The starting design is a nanobody set against a toxin from Bifidobacterium, whose sequence here may represent a single domain. Residues are numbered sequentially along each chain, without an antibody numbering scheme.

Target sequence: MRFAPSAFRHGYTRQEAIYAIAHSVGDDQQGDDPEVRIYVGHPRAGSLDDDWLEVGCRERTHEVVIFHVMRLSDNWSYLLCQDREEKS

Starting design: QVQLVEYGGGSVQAGGYLRLSCVASGSISSLKFMGWYRQAPGKERELVASIESSGSTFYADSVKGRFTISRDNAKNTVYLQMNSLKPEDTAVYYCAAELDYYGYTEYWGQGTQVTVSS

Folding the sequences together gives this model.
Amino acid sequence: MRFAPSAFRHGYTRQEAIYAIAHSVGDDQQGDDPEVRIYVGHPRAGSLDDDWLEVGCRERTHEVVIFHVMRLSDNWSYLLCQDREEKS
Amino acid sequence: QVQLVEYGGGSVQAGGYLRLSCVASGSISSLKFMGWYRQAPGKERELVASIESSGSTFYADSVKGRFTISRDNAKNTVYLQMNSLKPEDTAVYYCAAELDYYGYTEYWGQGTQVTVSS
């Protein structure tokens, strides 16, 4: 796992991005690009309920590159419902 | 299209100093980021420091306060001043450049070895 400089444009830390991926509540492919996946999750344990990040990863054969970390946008907010639809 | 050449690697005692430089050539007017990665044996390559075309900088937590990135636009050169070096800074250091904000187009130097002895 590697961070590109673009991942830090919005002031989020490595730890916040890693936590959001590891505890994501939803994820999806970006459009038709099979290498790019967007994860939605909290930046840390004990986050406020509305404190959501979207994290963009380029997933290549031997490397995952985190290139994008920002506050959840409307484009990806549908991912908030994914984890709440638990399989019983 | 873009070539990157690193200079300044070598061996130094713990507590010492090194300055790396990276000279960029080719189609460089559109670069968004330049910076330094490092990779120690058996570890993943990690971003150490970067400088955006705007002048904004980033530092990994492990190097904050010890390393300084700077750019000389007249020379198309990016520097990494490494102070208070520790054995855990031992790695191959790679200059890298990004053409966009999505990491889609990346250029890499060949790497330069930095070795810090205790």
């Amino acid at each position: 796992m590697r961070f590109a400089p673009s991942a830090f444009r919005h002031g989020y830390t490595r730890q916040e991005a890693i936590y959001a991926i590891a505890h994501s509540v939803g994820d999806d492919q970006q459009g038709d690009d099979p290498e790019v996946r967007i994860y939605v999750g909290h930046p840390r344990a004990g986050s406020l309920d509305d404190d959501w990040l979207e994290v963009g990863c380029r997933e290549r054969t031997h490397e995952v590159v985190i290139f994008h970390v920002m506050r959840l946008s409307d484009n990806w907010s549908y991912l908030l419902c994914q984890d709440r639809e638990e399989k019983s | 299209q873009v070539q990157l050449v690193e200079y300044g690697g070598g061996s130094v005692q713990a507590g010492g100093y090194l300055r790396l430089s990276c000279v960029a050539s080719g189609s460089i007017s559109s670069l968004k980021f330049m910076g330094w990665y490092r990779q120690a044996p058996g570890k993943e390559r990690e971003l150490v420091a970067s400088i955006e075309s705007s002048g904004s900088t980033f530092y990994a937590d492990s190097v904050k306060g010890r390393f300084t990135i700077s750019r000389d636009n007249a020379k198309n050169t990016v520097y990494l001043q490494m102070n208070s070096l520790k054995p855990e800074d031992t790695a191959v250091y790679y200059c890298a450049a990004e053409l966009d904000y999505y990491g889609y187009t990346e250029y890499w130097g060949q790497g330069t070895q930095v070795t810090v002895s205790s």

The binder's Phe33, Leu47, Ser50, Phe58 and Glu98 surround a target helix carrying Pro5, Ser6, Phe8 and Arg9. In CDR3, Tyr101 lies against target Arg9, while Tyr102 and Tyr104 reach the strands bearing Arg58 and Phe67. Binder Tyr37, Glu106 and Trp108 meet target Arg2. All structures and binding outcomes described here are computed, not measured.

## Design 1

The variant with p.Tyr102Ser and p.Glu106Asp shows poorer predicted binding. Originally, Tyr102 packs against target Phe67 and hydrogen-bonds through its backbone to Arg58, while Glu106 forms a salt bridge with target Arg2. Shorter side chains may fall short of Phe67 and Arg2, but the variant has no reliable placement to check. Neither change is kept.

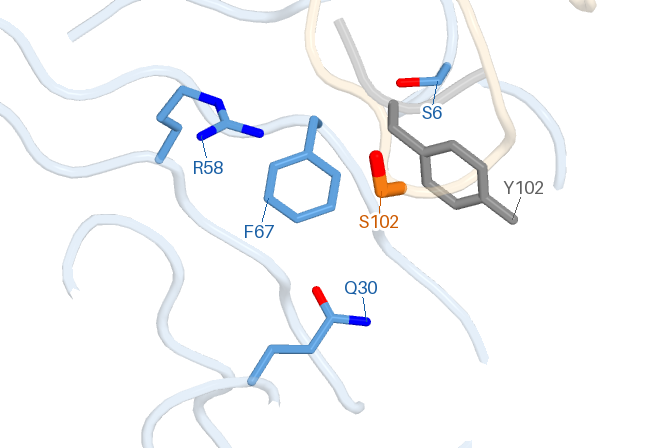
The p.Tyr102Ser change near target Ser6, Gln30, Arg58 and Phe67, with the old side chain gray, the new one orange and target residues blue. Only one of the repeated predictions is pictured each time, with dashes for its possible hydrogen bonds; only those that persist from model to model count as bonds in the text.

## Design 2

Introduced together, p.Tyr101Phe and p.Glu106Trp are a predicted improvement for binding. Trp106 exchanges the salt bridge for packing against target Arg2, Ala4, Pro5 and Val65, a largely nonpolar patch that plausibly suits a broad ring. Phe101 retains target Arg9 and adds Ser6, and binder Phe58 gains target His10. The contributions cannot be separated, and the pair becomes the current lead.

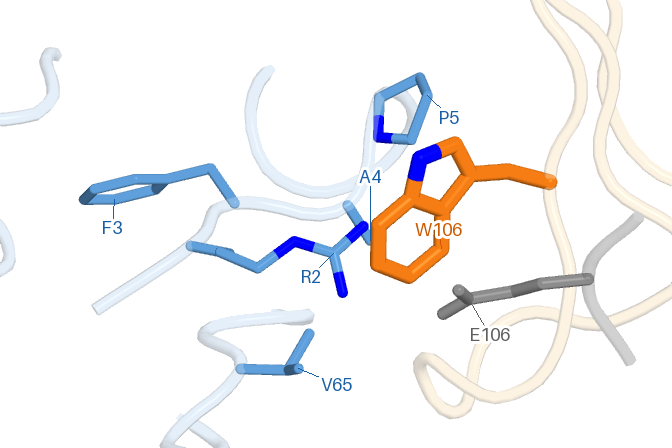
The p.Glu106Trp change beside target Arg2, Phe3, Ala4, Pro5 and Val65.

## Design 3

For p.Gly103Ser with p.Trp106Asn, the computed verdict is strongly destabilizing for binding. In the current lead, Gly103 grazes target Ala4, Arg58, Val65 and Phe67. Serine may crowd that space, and asparagine is too small and polar to reproduce the tryptophan's packing. The variant's position is uncertain, and both changes are dropped.

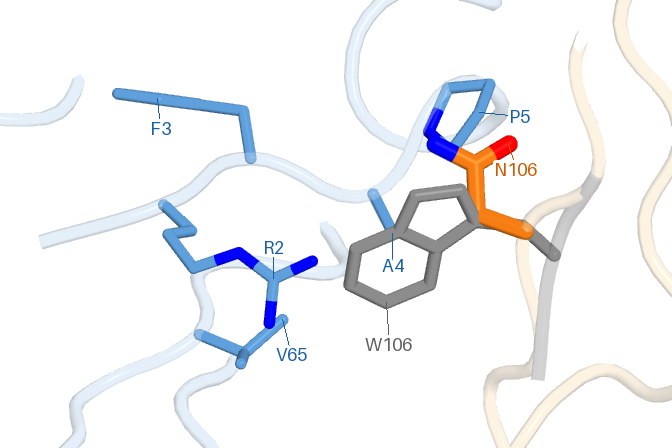
The p.Trp106Asn change, overlaid on the earlier design's pose, with target Arg2, Ala4, Pro5 and Val65.

## Design 4

Evaluated alone, p.Gly103Ala is predicted to be detrimental. One added methyl group, where glycine skims target Ala4, Val65 and Phe67, leaves the complex without a dependable arrangement. Either room is scarce or the loop needs a backbone shape that favors glycine, which is retained.

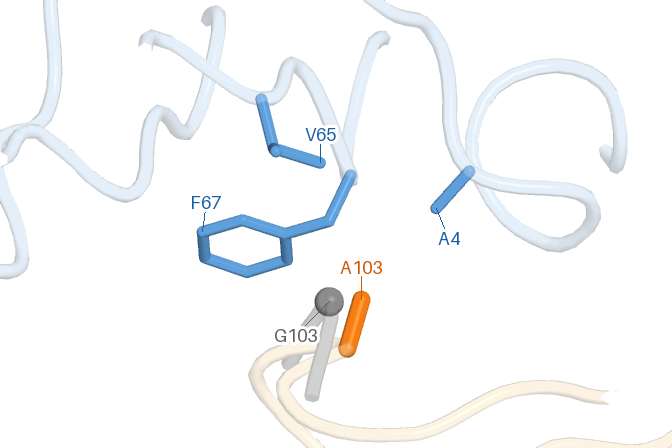
The p.Gly103Ala change near target Ala4, Val65 and Phe67.

## Design 5

The variant with p.Phe101Tyr and p.Trp106Leu shows much poorer predicted binding and cannot be placed with confidence. Tyrosine restores a hydroxyl to the ring that meets target Ser6 and Arg9. Leucine is hydrophobic but may be too small to span target Arg2, Ala4, Pro5 and Val65. Either could be responsible, and the current lead stands.

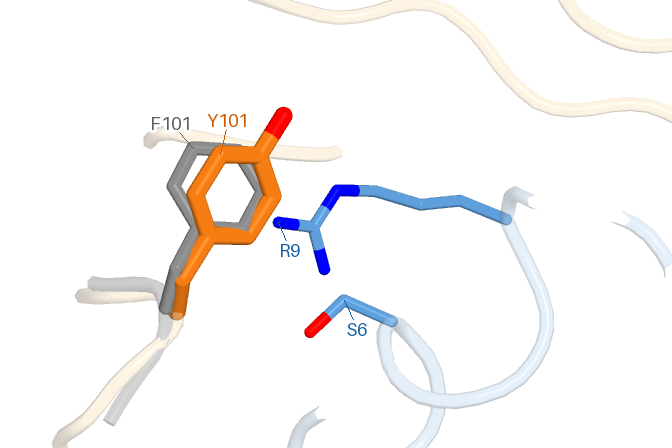
The p.Phe101Tyr change, overlaid on the earlier design's pose, with target Ser6 and Arg9.

## Design 6

In this binder, p.Phe33Leu with p.Gly103Glu is a large predicted setback. Leucine removes the aromatic face covering target Pro5, Ser6 and Arg9, while glutamate brings bulk and charge to a position where even alanine is disfavored. No clear binding geometry emerges, so the cost of leucine itself is unknown. Neither change is adopted.

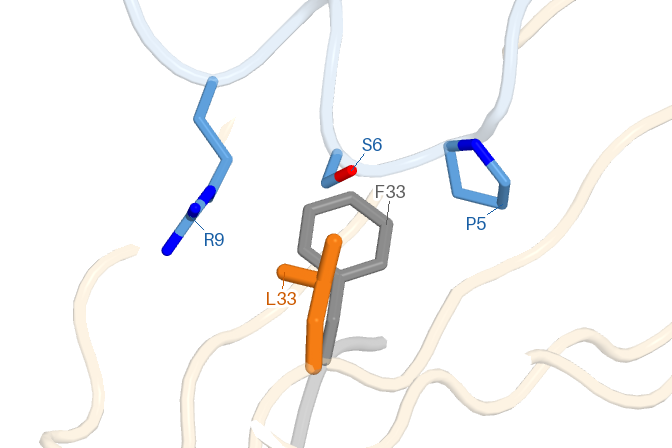
The p.Phe33Leu change beside target Pro5, Ser6 and Arg9.

## Design 7

For p.Tyr104Arg, the computed verdict is roughly neutral for binding. Tyr104 hydrogen-bonds to target Asp33 and Arg58 and packs against the latter. Arginine keeps the packing and forms a salt bridge with Asp33, but puts positive charge close to Arg58. Binder Phe58 also loses target His10, and binder Glu98 stops packing against Pro5 and Ser6. Gains and losses appear to cancel, and tyrosine stays.

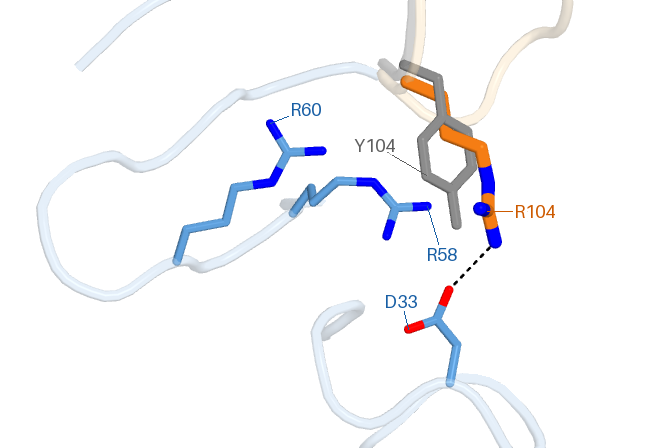
The p.Tyr104Arg change among target Asp33, Arg58 and Arg60.

## Design 8

The combination of p.Ser50Ile and p.Gly103Glu is judged highly detrimental to predicted binding. Ser50 only brushes target Arg9, and a branched isoleucine might crowd it. However, the variant has no trustworthy pose and again replaces Gly103, so it says little about position 50. Both changes are discarded.

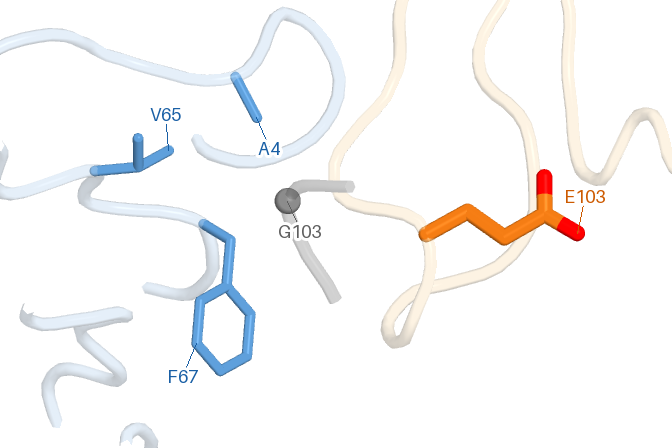
The p.Gly103Glu change, overlaid on the earlier design's pose, with target Ala4, Val65 and Phe67.

## Design 9

The variant with p.Glu52Lys and p.Tyr104Phe shows far poorer predicted binding. Glu52 forms a salt bridge with target Arg9, which lysine would be expected to repel. Phenylalanine lacks the hydroxyl available for hydrogen bonds to target Asp33 and Arg58. Charge reversal is a plausible cause, though it is not isolated and the pose is unresolved. The current lead remains.

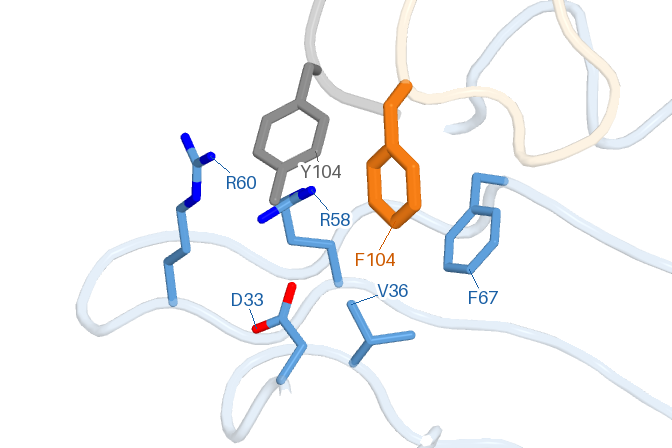
The p.Tyr104Phe change near target Asp33, Arg58 and Arg60.

## Design 10

Introduced as a pair, p.Phe101Tyr and p.Trp106Asp are a major predicted setback. Aspartate could in principle pair with target Arg2, but cannot cover Ala4, Pro5 and Val65 as tryptophan does. As in design 5, tyrosine returns to the position facing target Ser6 and Arg9 and may share responsibility. No convincing complex results, and the pair is set aside.

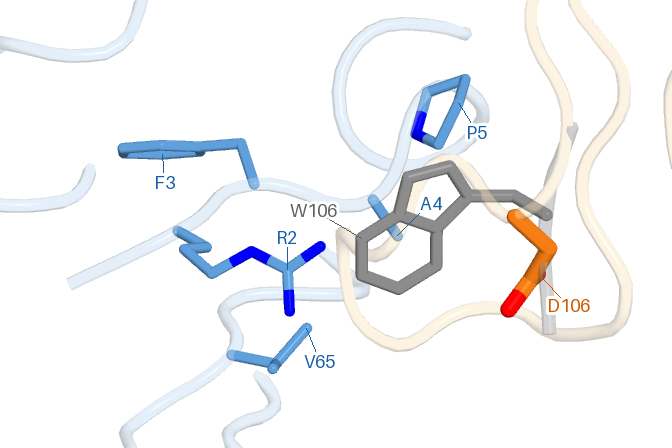
The p.Trp106Asp change, overlaid on the earlier design's pose, with target Arg2, Ala4, Pro5 and Val65.

## Design 11

For p.Tyr102Asp, the computed verdict is stabilizing for binding. The backbone hydrogen bond to target Arg58 survives, packing against Phe67 disappears, and binder Tyr104 gains contact with target Arg60. The ring at 102 thus seems dispensable. Negative charge may suit this arginine-rich region, although Asp102 forms no salt bridge. This design becomes the current lead.

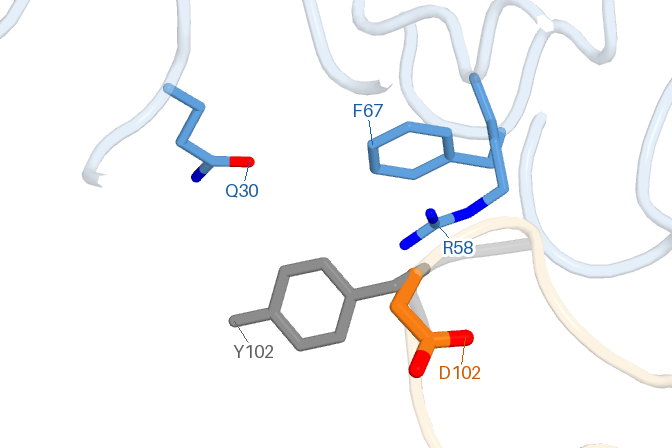
The p.Tyr102Asp change near target Gln30, Arg58 and Phe67.

## Design 12

Assessed together, p.Glu98Asp and p.Gly103Trp are predicted to be severely detrimental. Glu98 packs against target Pro5 and Ser6 and hydrogen-bonds to both the backbone and side chain of Ser6, which the shorter aspartate may not reach. Tryptophan probably overfills the space beside target Arg58, Val65 and Phe67. The placement is unreliable, and neither change is retained.

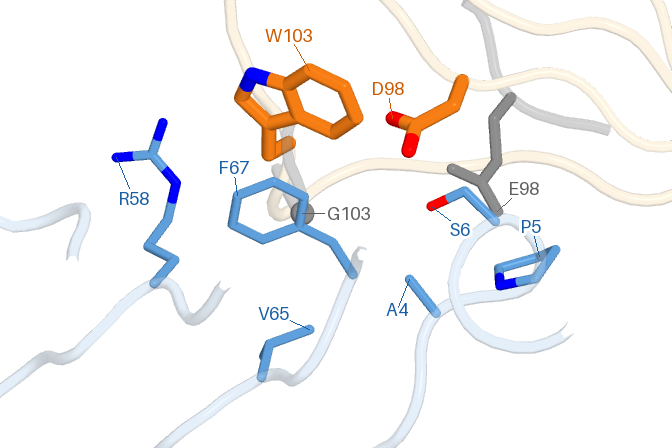
The p.Gly103Trp and p.Glu98Asp changes with target Pro5, Ser6, Arg58, Val65 and Phe67.

## Design 13

The variant with p.Phe33Tyr and p.Tyr104Gln shows better predicted binding. Tyr33 preserves aromatic packing against target Pro5, Ser6 and Arg9, while Gln104 keeps target Arg58 and gives up Arg60. With no new contact, the interface offers no obvious explanation for the gain. Both changes enter the current lead.

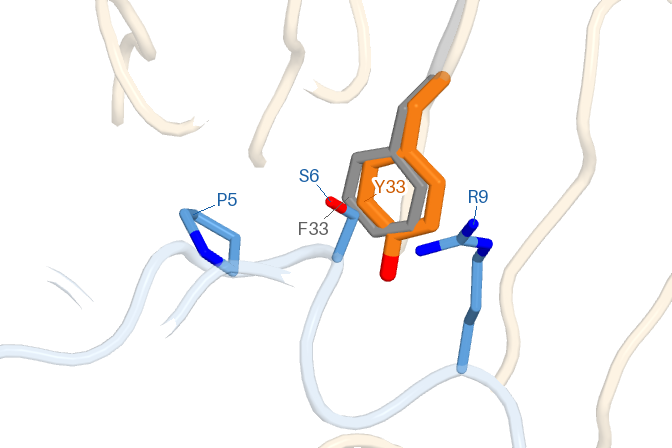
The p.Phe33Tyr change beside target Pro5, Ser6 and Arg9.

## Design 14

Added to this binder, p.Ala96Val and p.Phe101Ile are an improvement in modelled binding. Val96 still meets target Pro5 and Ile101 still meets Ser6 and Arg9, while binder Glu98 loses its Pro5 contact. The branched side chains may fit the helix more closely, though the contacts alone do not show this. The pair is carried forward.

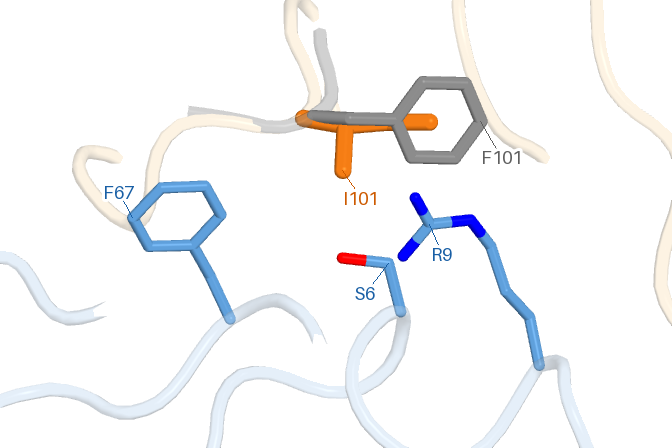
The p.Phe101Ile change near target Ser6, Arg9 and Phe67.

## Design 15

For p.Ile101Phe with p.Gly103Tyr, the computed verdict is strongly destabilizing for binding. Tyr103 packs against target Phe67, binder Gln104 gains a hydrogen bond to target Arg60, and binder Glu98 regains Pro5. Position 101, however, loses steady contact with the target. Because phenylalanine there reaches Ser6 and Arg9 in earlier designs, Tyr103 may be displacing the loop. The current lead is unchanged.

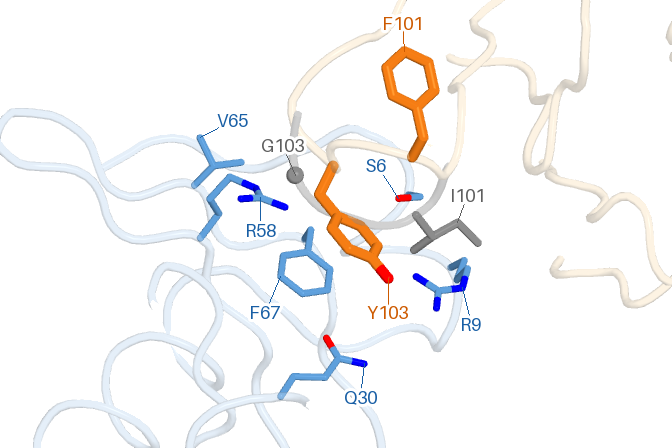
The p.Gly103Tyr and p.Ile101Phe changes with target Ser6, Arg9, Arg58, Val65 and Phe67.

## Design 16

Evaluated alone, p.Gly103Ser is predicted to be highly detrimental. Glycine's light touch on target Arg58, Val65 and Phe67 gives way to an ill-defined complex. As with alanine, even a small side chain appears to disturb the loop's fit, and glycine is kept.

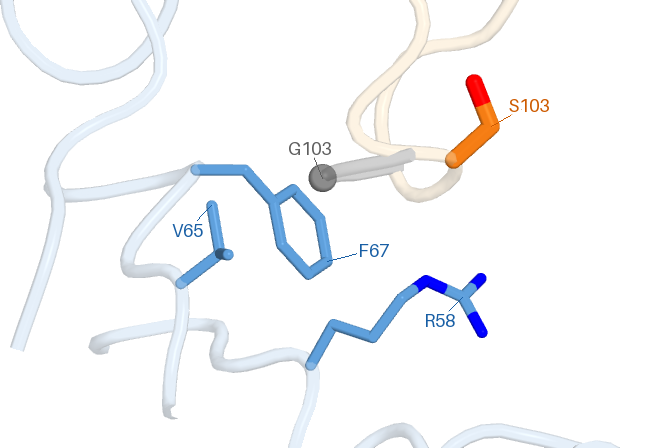
The p.Gly103Ser change, overlaid on the earlier design's pose, with target Arg58, Val65 and Phe67.

## Overall result

The best is design 14, which carries p.Phe33Tyr, p.Ala96Val, p.Tyr101Ile, p.Tyr102Asp, p.Tyr104Gln and p.Glu106Trp. Its interface is modelled confidently, and its predicted binding is far better than the starting design's.

Final design: QVQLVEYGGGSVQAGGYLRLSCVASGSISSLKYMGWYRQAPGKERELVASIESSGSTFYADSVKGRFTISRDNAKNTVYLQMNSLKPEDTAVYYCVAELDIDGQTWYWGQGTQVTVSS

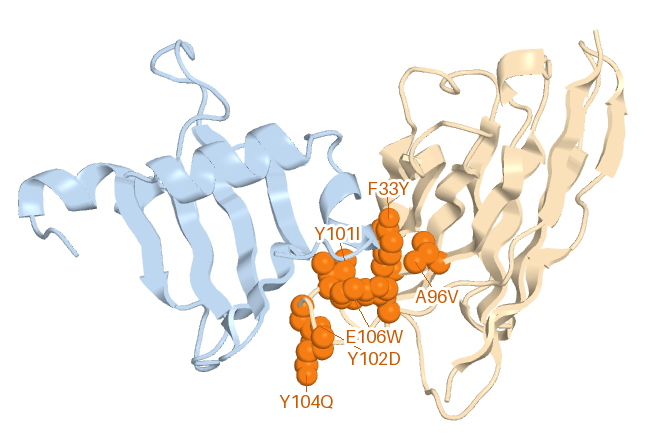
The whole final complex, with the target pale blue, the binder pale orange and side chains that differ from the start as orange spheres.

The predictions favor a binder that encloses the target's helix around Pro5. Binder Tyr33, Tyr37, Val96, Trp106 and Trp108 gather on that proline, Ile101 covers target Ser6 and Arg9, Leu47 meets Phe8, and Phe58 lies along Arg9, His10 and Gly11. The favored designs have an aromatic ring at 33, nonpolar side chains at 96 and 101, and tryptophan at 106, spanning target Arg2 to Val65.

Acidic residues supply polar contacts: binder Glu44 pairs with target Arg14, Glu52 pairs with Arg9, and Glu98 hydrogen-bonds to Ser6. At target Arg58, the predictions favor aspartate at 102, bonding through its backbone, and accommodate glutamine at 104.

The clearest thing to avoid is any side chain at binder position 103, since every replacement of that glycine accompanies poorer predicted binding. Smaller residues at 106, lysine at 52 and aspartate at 98 also look unfavorable, although each is seen only alongside another change.